Researcher: The target is region 2 of sigma-70 from Eubacteriales.

Target sequence: MQSVEEQQILQILCRDPQKGLTEILDRYGGTLQAVIRRILHDPRDVEECIADVLVQCWRKAQSLQTQRTSLKGWLIVTARNKAIDRYRQLKREPTDPLPEDFERIVKEWENPDRSEAEELMAELVEEMEPPDREIFIRRYYGLESGREIGLALHMEEHAVNVRLSRGRARLKQKFLQRFGKEKRP

Starting minibinder: MKFISFSAFLVLLAARVFDDDFDDDLDLSRFEDYTPEEIREYLGARKIIRKWRKRRGLTYEKLAQ

Modeller: Every structure and binding outcome here is computed, not measured.

Researcher: Binder Leu13 sits against target Met121, Phe136 and Tyr140, and binder Tyr42 against target Ala51. Before I order Leu13Phe/Tyr42Ile, is it predicted to hurt binding?

Modeller: Yes, badly, so the starting design stays. No reliable bound arrangement emerges. Phenylalanine may crowd a pocket suited to leucine, but either edit could be responsible.

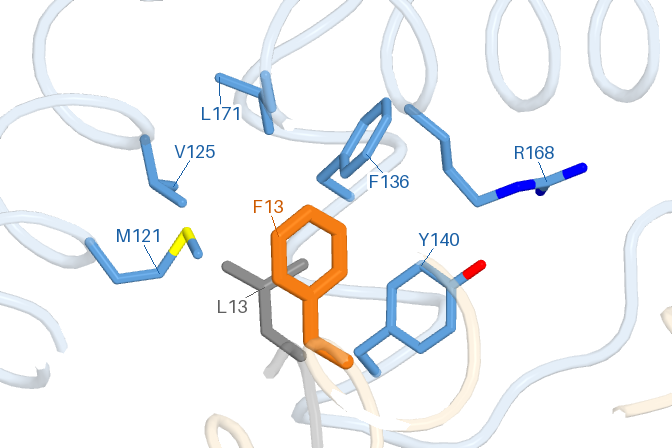
Leu13Phe near target Met121, Phe136 and Tyr140, with the old side chain gray, the new one orange and target residues blue. Each close-up shows one of several predicted models, with close polar atoms joined by dashes; the discussion ignores those that don't recur across predictions.

Researcher: Binder Glu37 has no lasting contact, and Leu63 only grazes target Gln33, Pro43 and Glu47. With Glu37Ile/Leu63Tyr, should we expect improvement?

Modeller: No, expect no meaningful change, and neither is kept. Ile37 meets target Phe102, while Tyr63 rests on target Pro43 and hydrogen-bonds to Arg37. Contacts lost elsewhere may offset these.

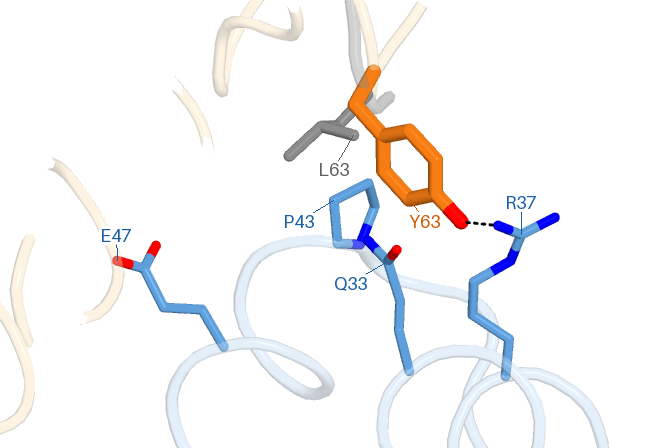
Leu63Tyr with target Gln33, Arg37, Pro43 and Glu47.

Researcher: Binder Leu12 and Leu28 both touch target Tyr140, with Leu28 also reaching Arg139 and Leu143. Is Leu12Phe/Leu28Ile likely to make the binder stickier?

Modeller: No, likely far less sticky, so we drop it. The complex cannot be modelled with confidence. Extra bulk or altered branching might disturb the fit around target Tyr140.

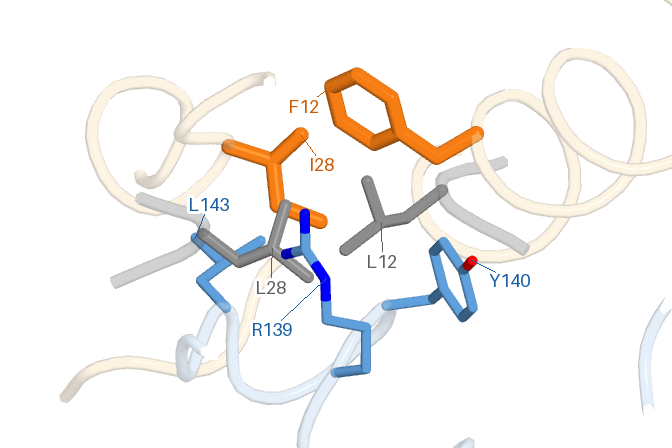
Leu28Ile and Leu12Phe with target Arg139, Tyr140 and Leu143.

Researcher: Binder Phe3 touches target Tyr141 and Gly142, Arg30 pairs with target Glu48 and Asp52, and Glu37 is free. Binder Ile49 nestles among target Leu25, Glu47, Ile50, Ala51 and Leu54. Does Phe3Leu/Arg30Ser/Glu37Asn/Ile49Arg look favourable or unfavourable?

Modeller: Strongly unfavourable in the prediction, and discarded. No dependable placement appears. Removing Arg30's salt bridges and pushing charge into a largely greasy site are both plausible causes.

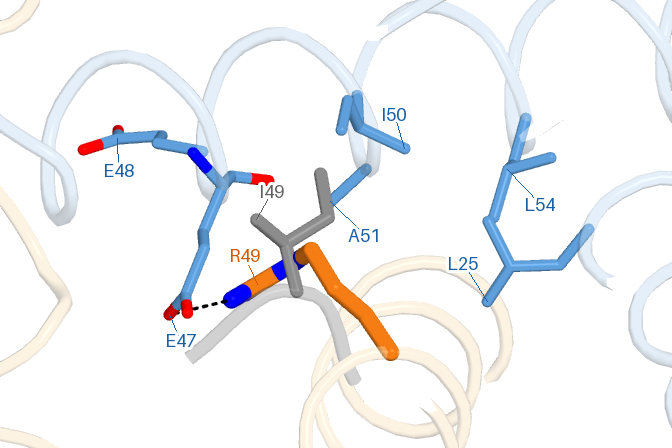
Ile49Arg with target Leu25, Glu47, Ile50, Ala51 and Leu54.

Researcher: True or false: Phe3Val alone, at that binder contact with target Tyr141 and Gly142, strengthens predicted binding.

Modeller: False; it is essentially unchanged, so Phe3 stays. Valine keeps the Tyr141 contact and loses Gly142, suggesting that the ring is dispensable in this design.

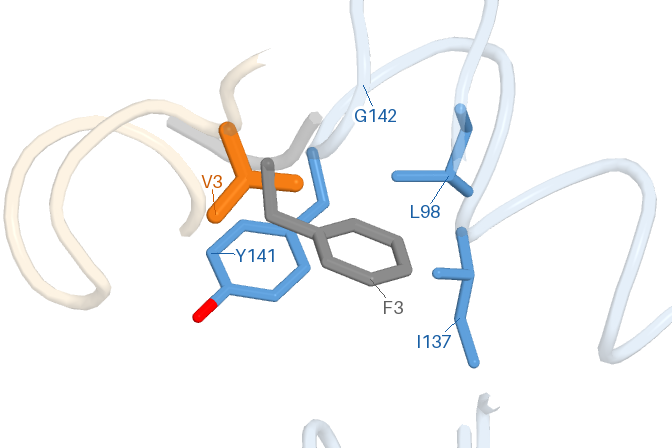
Phe3Val with target Leu98, Ile137, Tyr141 and Gly142.

Researcher: Binder Phe6, in the first helix, lies against target Ala122 and Tyr141, and Leu28 against target Arg139, Tyr140 and Leu143. Before I order Phe6Asn/Leu28Phe, should I expect harm?

Modeller: Yes, predicted binding suffers, and we leave it. Phe28 retains leucine's partners, whereas Asn6 merely brushes the target. Lost hydrophobic packing at binder position 6 is the likelier cause.

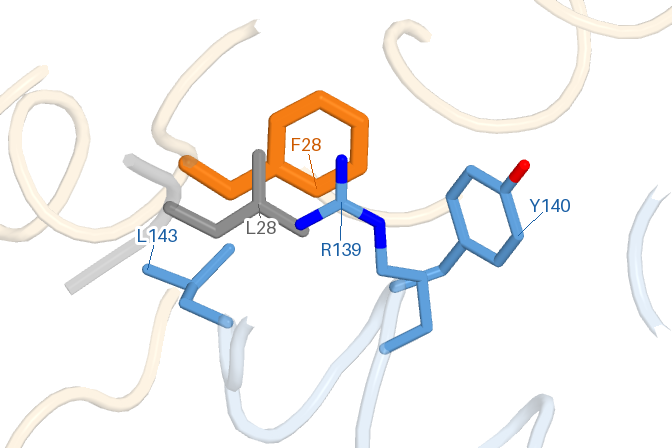
Leu28Phe with target Arg139, Tyr140 and Leu143.

Researcher: Binder Arg16 touches target Tyr140 and the like-charged Arg168. Binder Ile48 meets target Gln18 and Leu21, Arg53 pairs with target Glu47, and Gln65 is free. Should Arg16Tyr/Ile48Leu/Arg53Trp/Gln65Arg improve the binder?

Modeller: Yes, improvement is expected, making this the best design so far. Tyr16 keeps target Tyr140 without the repulsion, and Leu48 keeps the same partners. Trp53 trades the salt bridge for packing against target Glu47 and a hydrogen bond to Gln33. Binder Arg65 adds a backbone hydrogen bond to target Arg37. Charge relief and the broad ring may both help, but no edit is isolated.

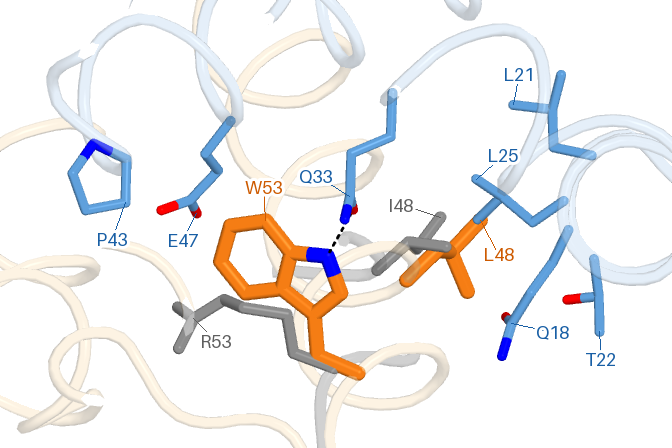
Ile48Leu and Arg53Trp with target Gln18, Leu21, Gln33 and Glu47.

Researcher: On that new design, binder loop residue Asp23 skims target Arg168, and Arg55 forms a salt bridge with target Asp26. Is Asp23Trp/Arg55Tyr likely to be stickier?

Modeller: No, likely less sticky, so it is rejected. Neither ring finds a lasting partner. The lost charge pair probably matters, since tyrosine cannot replace it.

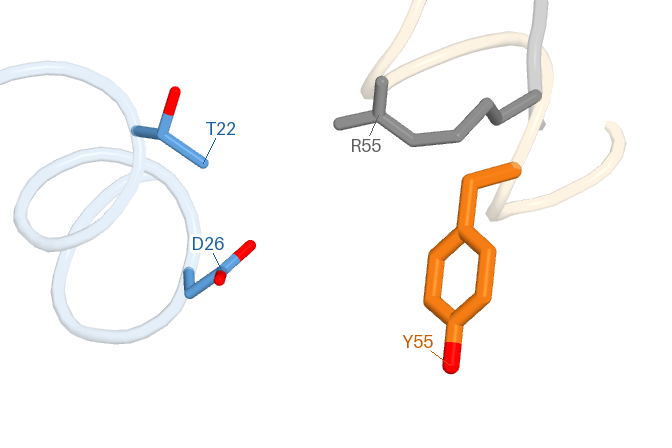
Arg55Tyr with target Thr22 and Asp26.

Researcher: Binder Arg30 and Ile49 still hold their acidic and greasy sites. Binder Glu32 grazes target Leu143, while Tyr60 touches target Pro43 and Arg44 and hydrogen-bonds to Glu47. Is Arg30Glu/Glu32Gln/Ile49His/Tyr60Phe predicted to be favourable?

Modeller: Very unfavourable by prediction, and not kept. The binder shifts, Glu30 and Phe60 disengage, His49 retains only target Glu47, and Gln32 remains marginal. Charge reversal beside target acids, a polar ring in the greasy site and the missing hydroxyl could all contribute.

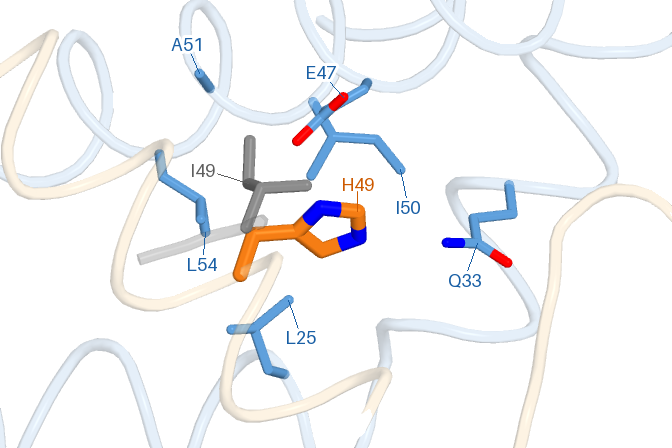
Ile49His with target Leu25, Glu47, Ile50, Ala51 and Leu54.

Researcher: Binder Lys2 brushes target Tyr141 and Gly142, and Phe6 now contacts target Trp109, Arg114, Ala122 and Tyr141. Binder Leu28 still sits by target Tyr140, and Arg50 pairs with target Glu47. True or false: Lys2Arg/Phe6Tyr/Leu28Lys/Arg50Lys strengthens modelled binding.

Modeller: False; modelled binding weakens, so we pass. Arg2 is free and Lys50 keeps its bridge. Tyr6 loses target Ala122 and Tyr141, while Lys28 gives up target Arg139 and Tyr140 but pairs with Glu148. That new bridge may not repay the lost packing.

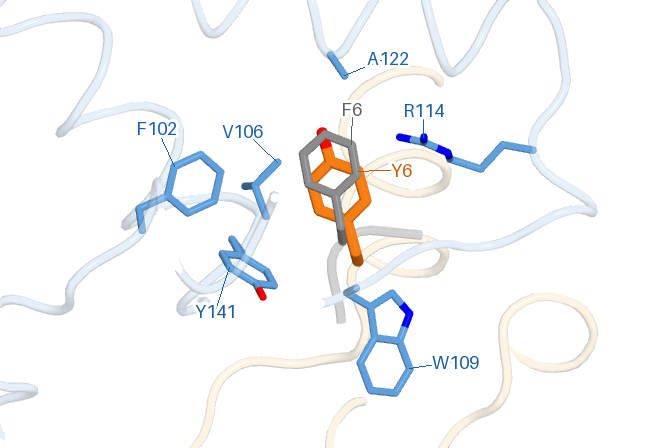
Phe6Tyr with target Trp109, Arg114, Ala122 and Tyr141.

Researcher: Binder Ala14 and Leu43, in the first and third helices, make no lasting target contact. Before I order Ala14Tyr/Leu43Phe, is it predicted to hurt?

Modeller: No, it actually helps in the prediction and becomes the best design so far. Tyr14 reaches target Phe175, plausibly extending the hydrophobic interface. Phe43 stays clear of the target, though it could act indirectly, and binder Asp27 gains a salt bridge with target Arg86.

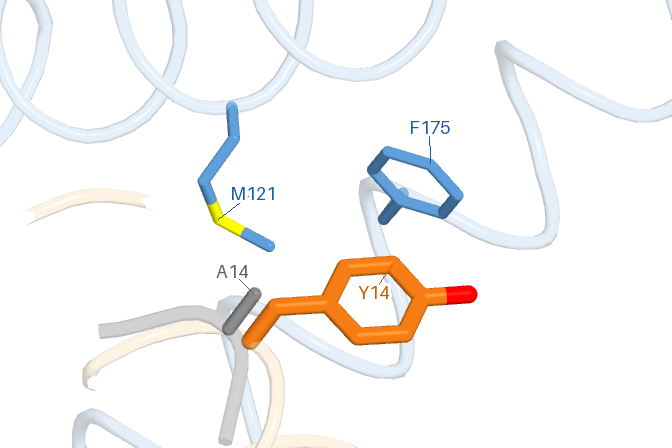
Ala14Tyr with target Met121 and Phe175.

Researcher: Binder Glu32, in the second helix, only grazes target Leu143. If we introduced Glu32Arg, should we expect improvement?

Modeller: Yes, improvement is expected, and it joins the best design so far. Arg32 lies along target Leu143 and hydrogen-bonds to the backbone of Gly142. As the only edit, it earns the credit, probably because arginine offers both reach and hydrogen-bond donors.

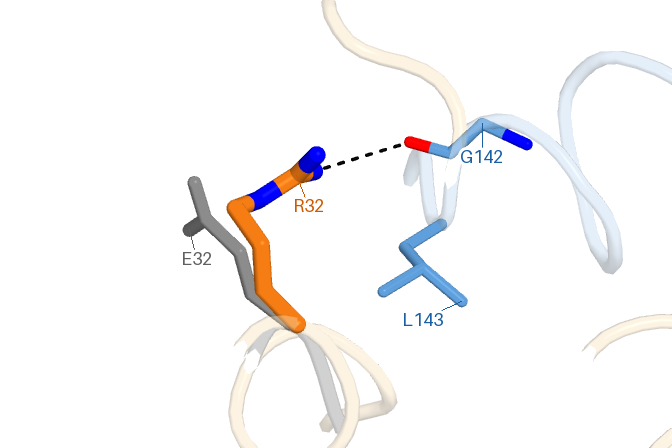
Glu32Arg with target Gly142 and Leu143.

Researcher: Binder Arg30 bridges to target Glu48 and Asp52. Binder Trp52 covers target Leu25, Gly29, Gly30 and Gln33, hydrogen-bonding to Leu25's backbone. Is Arg30Leu/Trp52Gln likely to be stickier?

Modeller: No, likely much less sticky, so both are dropped. The binder moves, and both new residues make only glancing contact. Leucine cannot pair with acids, and glutamine probably cannot cover the flat surface the glycines offer.

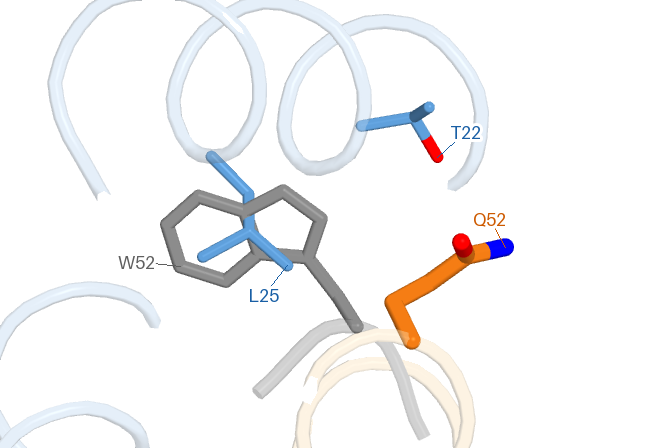
Trp52Gln with target Thr22 and Leu25, the old binder overlaid on the new pose.

Researcher: Binder Phe9 contacts target Trp109, Tyr140 and Tyr141, and Leu10 target Glu118 and Met121. Binder Glu38 touches target Val55 and Trp58 and pairs with Arg59, while Arg30 has its usual acids. Does Phe9Val/Leu10Ile/Arg30Phe/Glu38Ser look favourable or unfavourable?

Modeller: Strongly unfavourable as modelled, and not adopted. Val9 loses target Trp109, Ile10 keeps its partners, Phe30 turns to target Arg86 and Gln89, and Ser38 hardly reaches anything. Lost salt bridges are a likely cause. Every replacement of binder Arg30 accompanies a large predicted decline, though always with other edits.

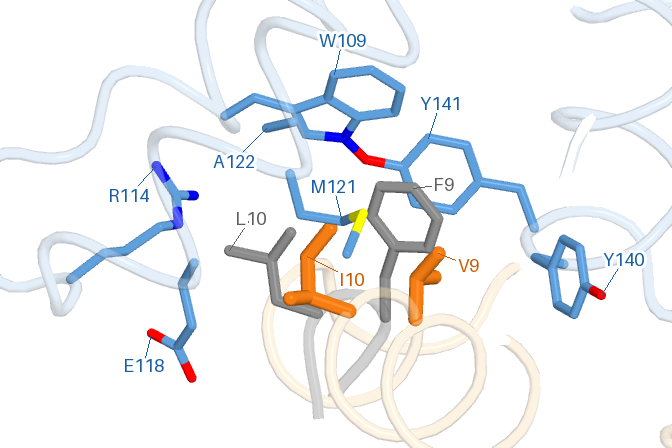
Phe9Val and Leu10Ile with target Trp109, Glu118, Met121, Tyr140 and Tyr141.

Researcher: Binder Ser5, just before the first helix, brushes target Tyr141. True or false: Ser5Phe strengthens predicted binding.

Modeller: False; predicted binding weakens, so serine stays. Phe5 finds no partner, and binder Met1 and Leu26 lose contacts. Serine may help start the helix, but the contacts leave the cause unclear.

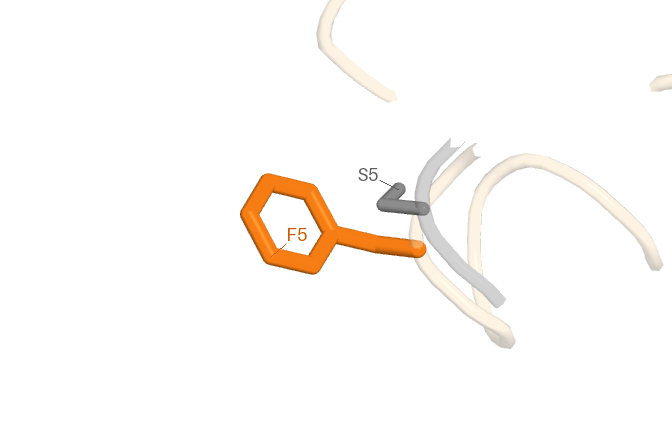
Ser5Phe, with no target residue close enough to draw.

Researcher: Which design comes out best overall?

Modeller: The one carrying Ala14Tyr/Arg16Tyr/Glu32Arg/Leu43Phe/Ile48Leu/Arg53Trp/Gln65Arg. Its modelled interface is confident, and it is predicted to bind far better than the start.

Final sequence: MKFISFSAFLVLLYAYVFDDDFDDDLDLSRFRDYTPEEIREYFGARKLIRKWWKRRGLTYEKLAR

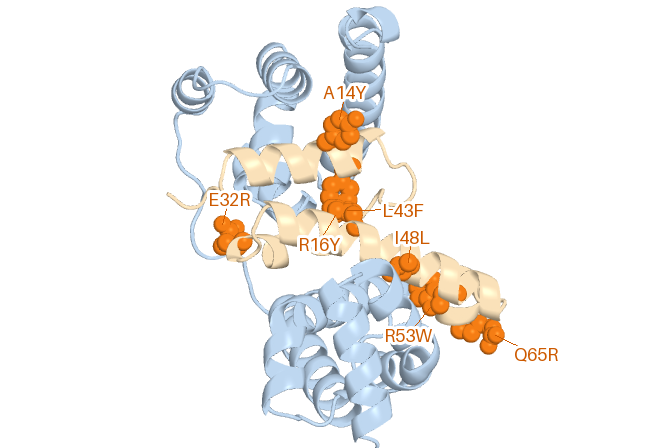
The final complex, with the target pale blue, the binder pale orange and changed side chains as orange spheres.

Researcher: What does this target want from a binder?

Modeller: The predictions favor hydrophobic coverage of separate patches, supported by matched charges, though most evidence comes from combined edits.

On one side, binder Phe6, Phe9, Leu13, Val17, Phe18 and Leu28 cover the surface around target Trp109, Met121, Tyr140 and Phe175. Tyrosines suit binder positions 14 and 16, and arginine at 32 reaches the target backbone.

On the other, binder position 49 favors a nonpolar side chain like isoleucine, near target Leu25 and Leu54, with tryptophans at 52 and 53 and Tyr60 hydrogen-bonding to target Glu47. Keep binder Arg30 facing target Glu48 and Asp52, binder Arg55 facing target Asp26, and binder Glu38 facing target Arg59.

The predictions discourage removing those charge pairs, putting polar residues into greasy sites, reshaping the leucines around target Tyr140, and adding a ring at binder position 5 or 23, where it finds nothing to touch.